The target was a nitroreductase domain-containing protein from Stenotrophomonas.

Target sequence: MHALSTLLWHTVCCQRTAESPMGFSLQQRPVPSAGAIHPVHLLVQLPLEGGQWARYNSMTHALDVLGHASTVLHGLCEEAGQVIRTEPGSLLLFVAEPAMTAAKYENPCSLVWRDAGVMQGALAIAAEALELNYCLLGITGDPWVGRLSEQCHLVGVGLAALGARP

Starting minibinder sequence: GKRIELEVDVDAKAALKRLKKYLEKNNIPKRQYRRIVKSFLKSVLRAAEKNGEDDDEEYEELKELLEELEDDDDDFDDYYGYPNDKNEKR

Predicted complex (target, then binder):
Amino acid sequence: MHALSTLLWHTVCCQRTAESPMGFSLQQRPVPSAGAIHPVHLLVQLPLEGGQWARYNSMTHALDVLGHASTVLHGLCEEAGQVIRTEPGSLLLFVAEPAMTAAKYENPCSLVWRDAGVMQGALAIAAEALELNYCLLGITGDPWVGRLSEQCHLVGVGLAALGARP
Amino acid sequence: GKRIELEVDVDAKAALKRLKKYLEKNNIPKRQYRRIVKSFLKSVLRAAEKNGEDDDEEYEELKELLEELEDDDDDFDDYYGYPNDKNEKR
């Protein structure tokens, strides 16, 4: 928990906000995003909380537990388990909400994937500084991510394993 | 739902030293190197301020280091956006 908290603080925690006409605030974070929109949400699987999933809230530096996500993401966890040989501390699931970027840009898809890559790279650099094992997996999170909400279109844009070094 | 508030440890000097070494080892260009180090320092200083630890010698040393970096890069290059991008709607 402490290592995860420090990692997120230095990469994805919101440092400043700005108003926008799009129905959400723009954010300045250590990691940049197109238009300062930050459409890539971070979901964390908490090993000490019975494998519950939580969404990182960048505005409050907190985890909001998602009660139904464990059921929805069960197949994802099974697929990740086939790739990961050791018990990880946490899983990091990158979930894009393209509609946020689409509010400002006509072709949001490439910007969303670029944002995902930038975030994932920033986490890798910060993890190295914090002596954490950080490994991107060859798993996007779909089709399970698409089932997380009936109200908004969500796209899986990556999965990483995070653990302490021996 | 349930909310889990997160805390941040402010033992930044060792992590900063490792970050610098890693960036140098990987030949990160000087501008990006400074930007990454500056961003890390800002988050460390914010953690100290949030925890009420912004009145000791270590905090002041890090603050001076940040000021040296900001003198060289005082614009908002860290703010990612596409003003005037033709992909932008109206």

All structures and binding effects described here were predicted by computation, and none were measured.

## Variant 1: G81->S

In the G81->S variant, predicted binding was about as strong as in the starting design, which remained the reference. The binder's loop glycine had only grazed target S33, G35 and Y105. Serine rested against G35, while a salt bridge between binder K2 and target E49 disappeared, with no evident net effect.

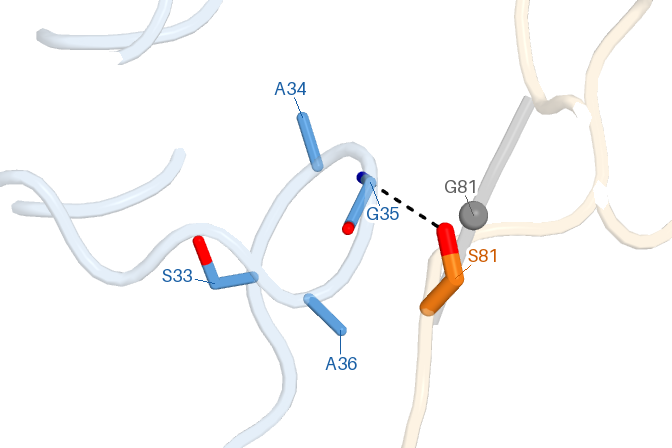
G81->S near target S33, A34, G35 and A36, with the old side chain in gray, the new one in orange and target residues in blue. In every panel, a dashed line is a polar contact in that particular model; some don't hold up in repeat predictions, and the text doesn't count them.

## Variant 2: N87->Y

For N87->Y, the computed verdict on binding was neutral, and the reference stood. Tyrosine preserved this loop residue's contact with target Y105 and its backbone hydrogen bond with E106, but gave up the asparagine's hydrogen bonds to N107. Binder Y80 meanwhile reached target V118. The bonds to N107 appeared dispensable.

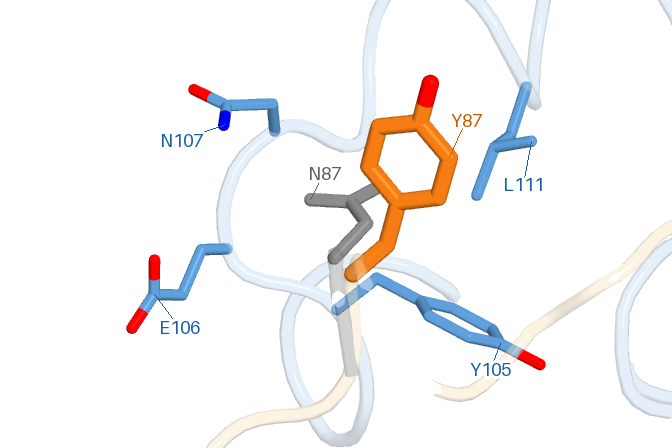
N87->Y beside target Y105, E106, N107 and L111.

## Variant 3: Y22->K

Grafting Y22->K onto the reference loosened its predicted grip, and the replacement was dropped. The tyrosine, in the binder's first helix, had lain against target I125 and E128. Lysine might in principle have paired with the glutamate, but no reliable pose emerged, suggesting that the ring's broad surface mattered more than a complementary charge.

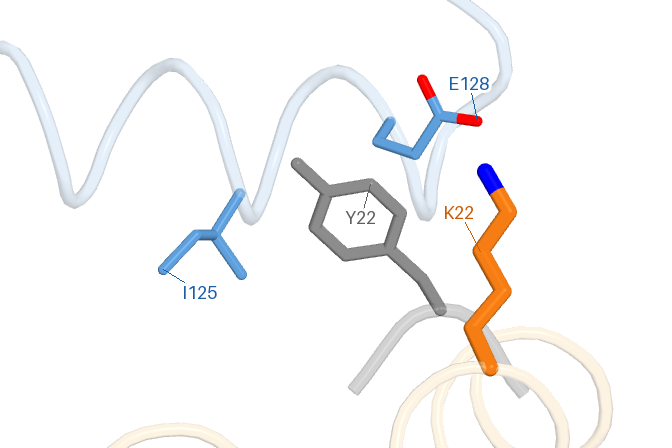
Y22->K near target I125 and E128, with the variant laid onto the earlier design's pose.

## Variant 4: I4->N

Given I4->N, the variant was expected to fall far short of the reference in binding and was discarded. Isoleucine, in the binder's first strand, had formed a backbone hydrogen bond with target L63 and leaned on V65. The asparagine variant could not be placed with confidence. A polar amide probably suited this hydrophobic strand edge poorly.

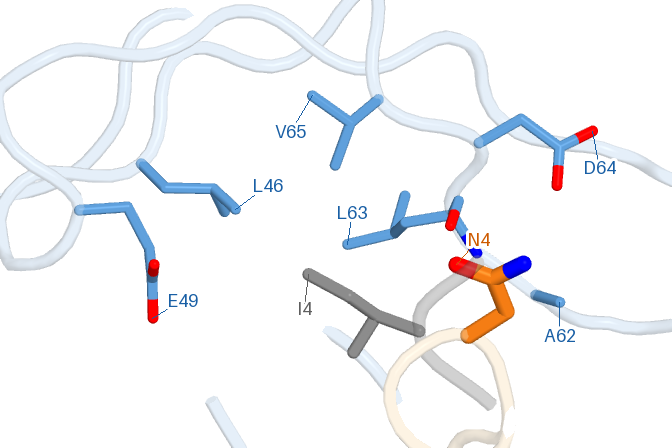
I4->N among target L46, E49, A62, L63, D64 and V65.

## Variant 5: R18->I

Introducing R18->I left predicted binding about steady and the reference unchanged. Arginine, in the first helix, had made a salt bridge with target E131 and a hydrogen bond to the A129 backbone, whereas isoleucine made no lasting contact. The pose shifted: binder L19 left target A129, and binder R35 and S39 found hydrogen bonds to target R29, P30 and Q15, which may have compensated.

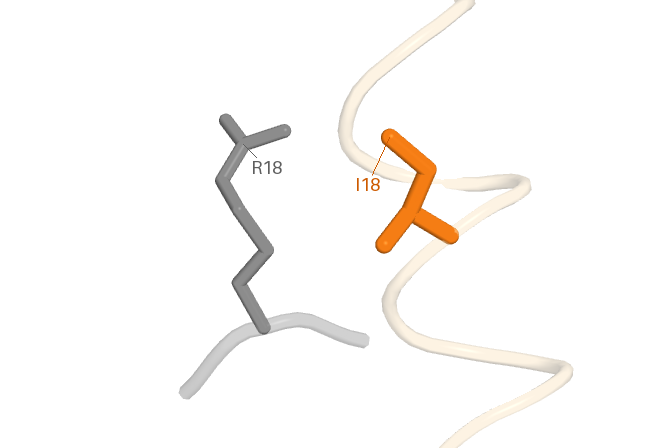
R18->I, with the old binder laid onto the new pose and no target residue close enough to draw.

## Variant 6: L6->S

In the L6->S variant, modelled binding was far weaker than in the reference, which was retained. This loop leucine had nestled among target M1, S5, Y56, H61, A62 and L63, with a backbone hydrogen bond to H61. Serine yielded no trustworthy pose, probably because it was too small and polar to fill that pocket.

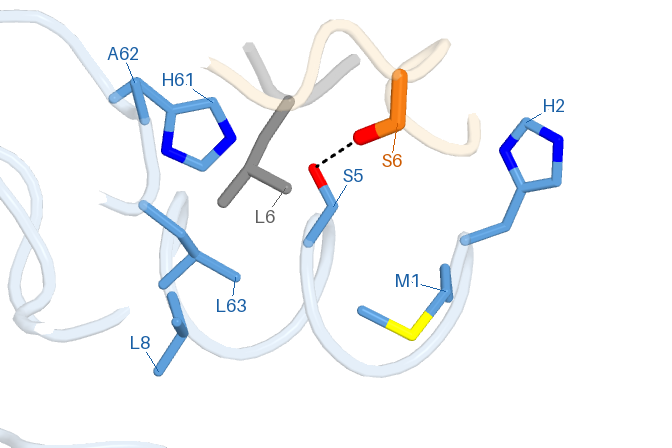
L6->S among target M1, H2, S5, L8, H61, A62 and L63.

## Variant 7: G81->Q

With G81->Q, the predicted effect on binding was neutral, and the replacement was not kept. Like serine, glutamine touched target G35, which glycine had only skimmed. Binder V10 gained contact with target T6, and binder N87 lost its packing against target N107. Neither polar side chain seemed to add much at position 81.

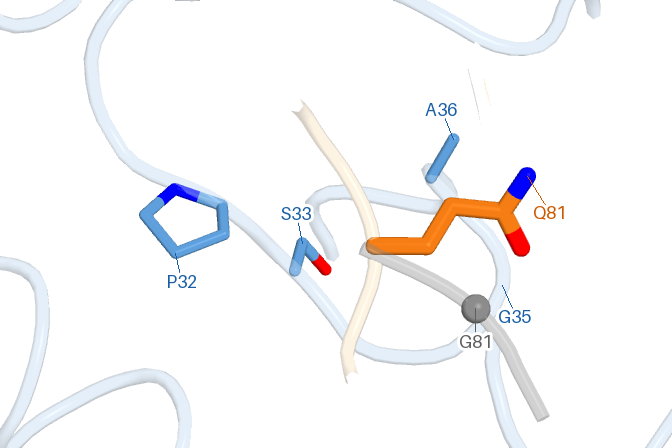
G81->Q near target P32, S33, G35 and A36.

## Variant 8: S43->M

Adding S43->M improved the modelled grip on the target, and this variant became the reference. Serine, in the binder's second helix, had hydrogen bonded to target H10. Methionine gave up that bond but kept the backbone hydrogen bond to W9 and spread across W9, H10, C13 and Q15. Binder R46 also gained a hydrogen bond to the target's Q15 backbone, and binder V10 met target T6. The long, flexible side chain probably buried surface that serine could not reach.

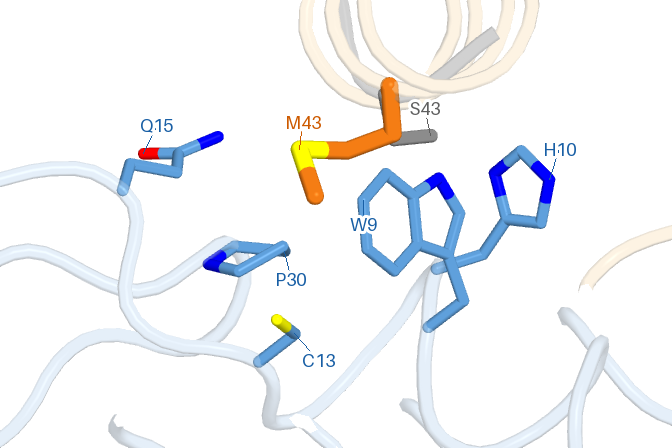
S43->M against target W9, H10, C13, Q15 and P30.

## Variant 9: L19->R

With L19->R, the variant was expected to bind far less well than the reference and was set aside. Leucine, in the first helix, had sat against target A129. Arginine left the pose uncertain. A large, charged group was probably hard to accommodate at this nonpolar contact, although it could also have disturbed the binder's own fold.

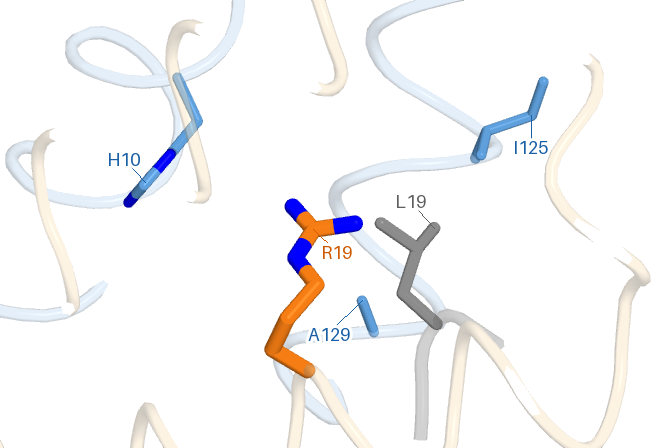
L19->R near target H10, I125 and A129, with the variant laid onto the earlier design's pose.

## Variant 10: E60->K

Introducing E60->K produced essentially steady predicted binding, so the reference stayed. Neither glutamate nor lysine at this third-helix position made lasting contact with the target, which probably explains why the charge reversal was tolerated. A salt bridge appeared between binder E88 and target K104 without evident benefit.

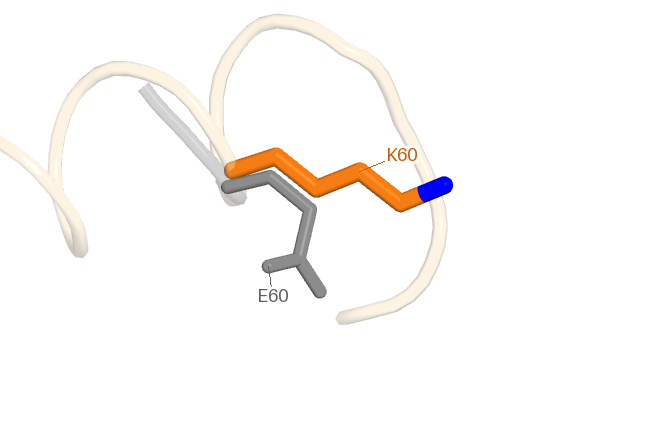
E60->K, with no target residue close enough to draw.

## Variant 11: I4->M

In the I4->M variant, computed binding was weaker than in the reference, so isoleucine stayed. Methionine preserved the backbone hydrogen bond with target L63 but lay against L46 instead of V65. Binder K50 and Y82 also lost contact with target W9 and A34, respectively. The setback was smaller than with asparagine, suggesting that hydrophobicity helped but that isoleucine's branched, strand-favoring shape mattered too.

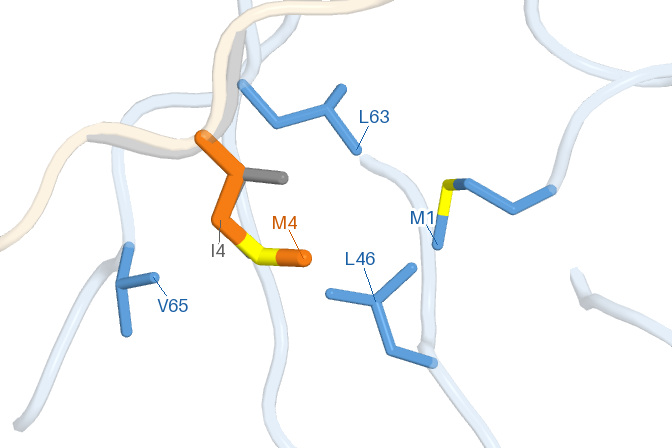
I4->M among target M1, L46, L63 and V65.

## Variant 12: E88->D

For E88->D, the modelled verdict on binding was neutral, and the reference held. The shorter acid in the binder's tail still touched target K104 but no longer reached Y105. Binder D78 gained a hydrogen bond to target Q28, while binder V10 and K50 left target T6 and W9. These changes apparently balanced out.

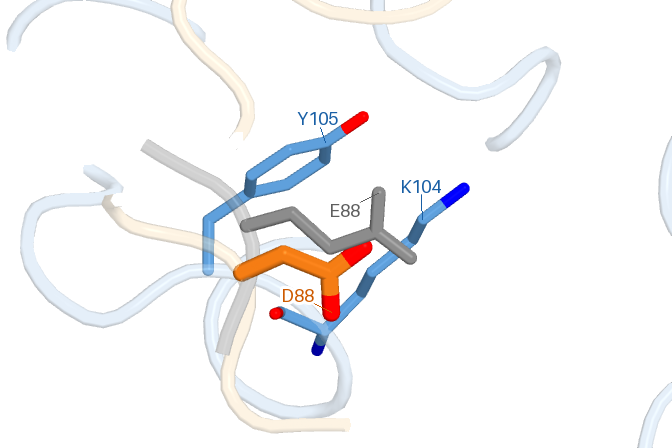
E88->D beside target K104 and Y105.

## Variant 13: S39->N

Grafting S39->N onto the reference strengthened its predicted grip, and the variant became the new reference. Serine, in the second helix, had brushed target Q15 and P30, and asparagine brushed only P30, so the residue's own contacts did not explain the gain. Elsewhere, binder I36 met target I125, binder E88 formed a salt bridge with target K104, and binder K50 left target W9. The benefit may have been indirect.

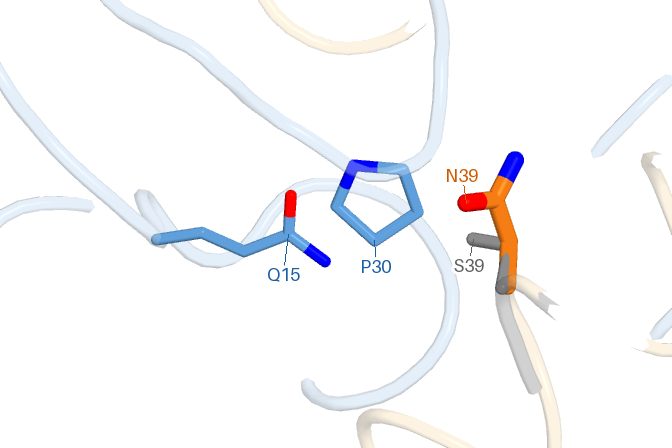
S39->N near target Q15 and P30.

## Variant 14: M43->S

Given M43->S, the variant was expected to fall short of the reference in binding, so methionine was kept. Serine recovered its hydrogen bond to target H10 but surrendered methionine's packing against W9, C13, Q15 and P30. Binder K50 returned to target W9, and the salt bridge from binder E88 to target K104 vanished. The reversal supported the inference that filling this site outweighed the hydrogen bond, with N39 present as well.

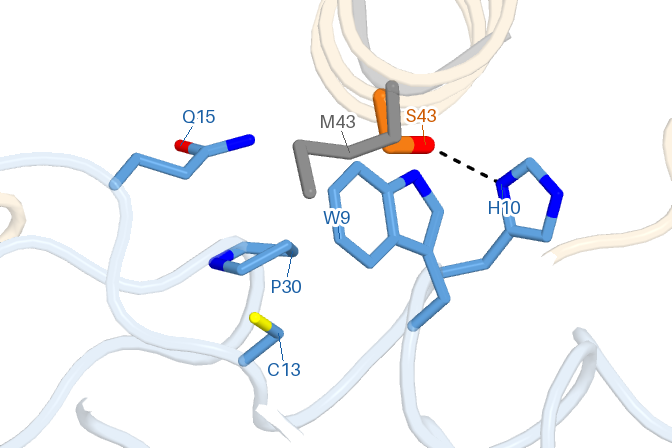
M43->S against target W9, H10, C13, Q15 and P30.

## Variant 15: V10->Y

Introducing V10->Y gave tighter predicted binding, and this variant took over as the reference. The binder's loop valine had touched only target T6. Tyrosine kept that contact, extended to H10 and L130, and hydrogen bonded to H10. Binder F40 and K50 gained contact with target A129 and W9, respectively, while binder D9 let go of target H2. A ring with a polar tip seemed well suited to this partly hydrophobic, partly polar patch.

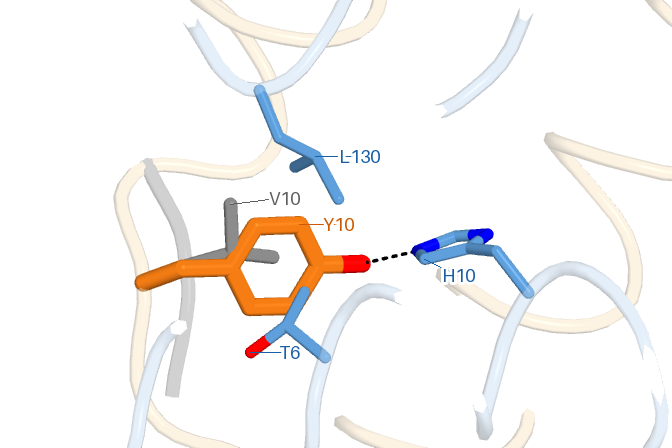
V10->Y against target T6, H10 and L130.

## Variant 16: E5->V

In the E5->V variant, predicted binding was about as strong as in the reference, which was retained. Glutamate, in the first strand, had only skimmed target T60, H61 and A62, and valine likewise skimmed H61 and A62. Unlike its neighbors I4 and L6, this binder side chain probably pointed away from the hydrophobic contacts.

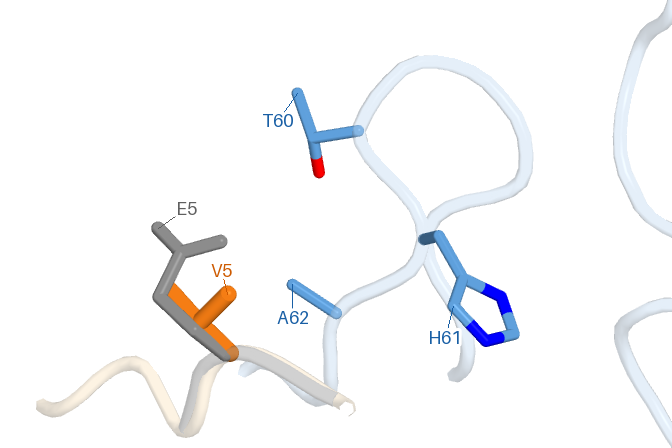
E5->V near target T60, H61 and A62.

## Variant 17: P83->A

For P83->A, the computed effect on binding was neutral, and the replacement was not adopted. Neither residue held a contact with the target from this loop position, and proline's backbone rigidity appeared unimportant.

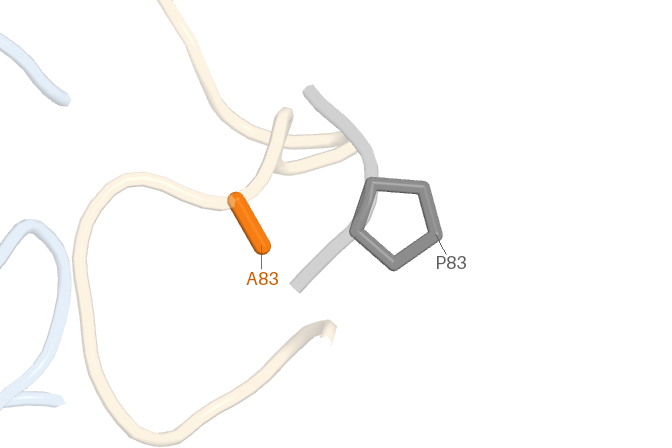
P83->A, with the old binder laid onto the new pose and no target residue close enough to draw.

## Variant 18: K86->Q

Adding K86->Q left the modelled grip about unchanged, and the reference stayed. Neither lysine nor glutamine in the binder's tail engaged the target persistently, so the lost positive charge probably had no partner to miss.

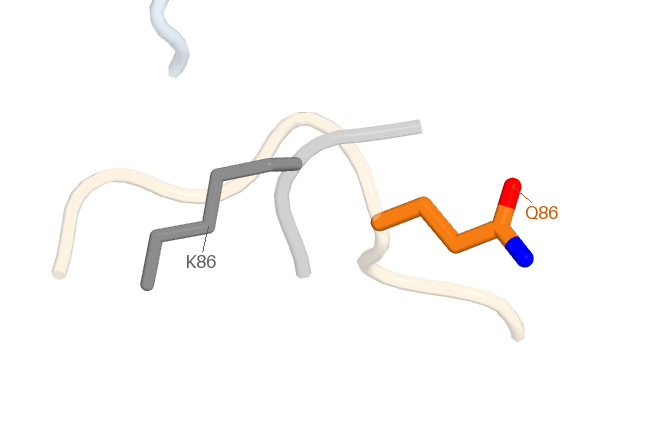
K86->Q, with the old binder laid onto the new pose and no target residue close enough to draw.

## What the predictions favored

The best design carried V10->Y/S39->N/S43->M. It was predicted to bind far better than the starting design, with a confidently modelled interface.

Final sequence: GKRIELEVDYDAKAALKRLKKYLEKNNIPKRQYRRIVKNFLKMVLRAAEKNGEDDDEEYEELKELLEELEDDDDDFDDYYGYPNDKNEKR

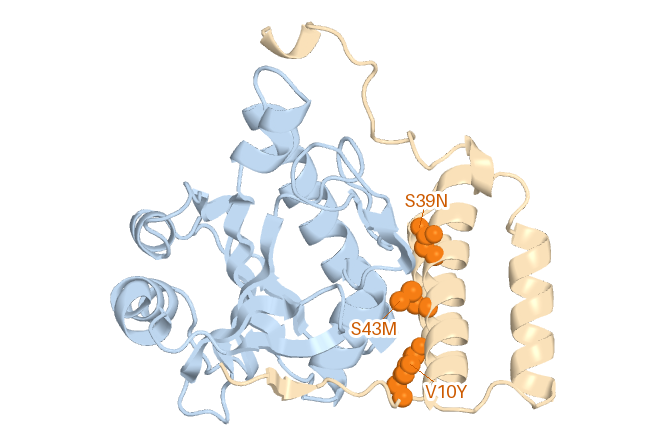
The final complex, with the target in pale blue, the binder in pale orange and side chains that differ from the start as orange spheres.

The predictions favored a binder that paired backbone hydrogen bonds with the target's H61 to V65 strand and anchored hydrophobic side chains beside it: a branched isoleucine at binder position 4 and a pocket-filling leucine at position 6. Around target W9 and H10, they favored larger side chains, namely a flexible methionine at binder position 43 and a tyrosine at position 10 that could both pack and hydrogen bond. Against the target helix bearing I125 and A129, they favored the binder's nonpolar L19 and aromatic Y22. Asparagine was preferred to serine at binder position 39, for reasons the contacts left unclear.

The replacements to avoid were polar residues at binder positions 4 and 6, methionine at 4, positive charges at 19 and 22, and serine at 43. Those tried at positions 5, 18 and 60 and along the tail made little predicted difference, even when they removed a salt bridge or hydrogen bonds. Overall, the models rewarded well-fitted hydrophobic and aromatic packing more than peripheral polar contacts.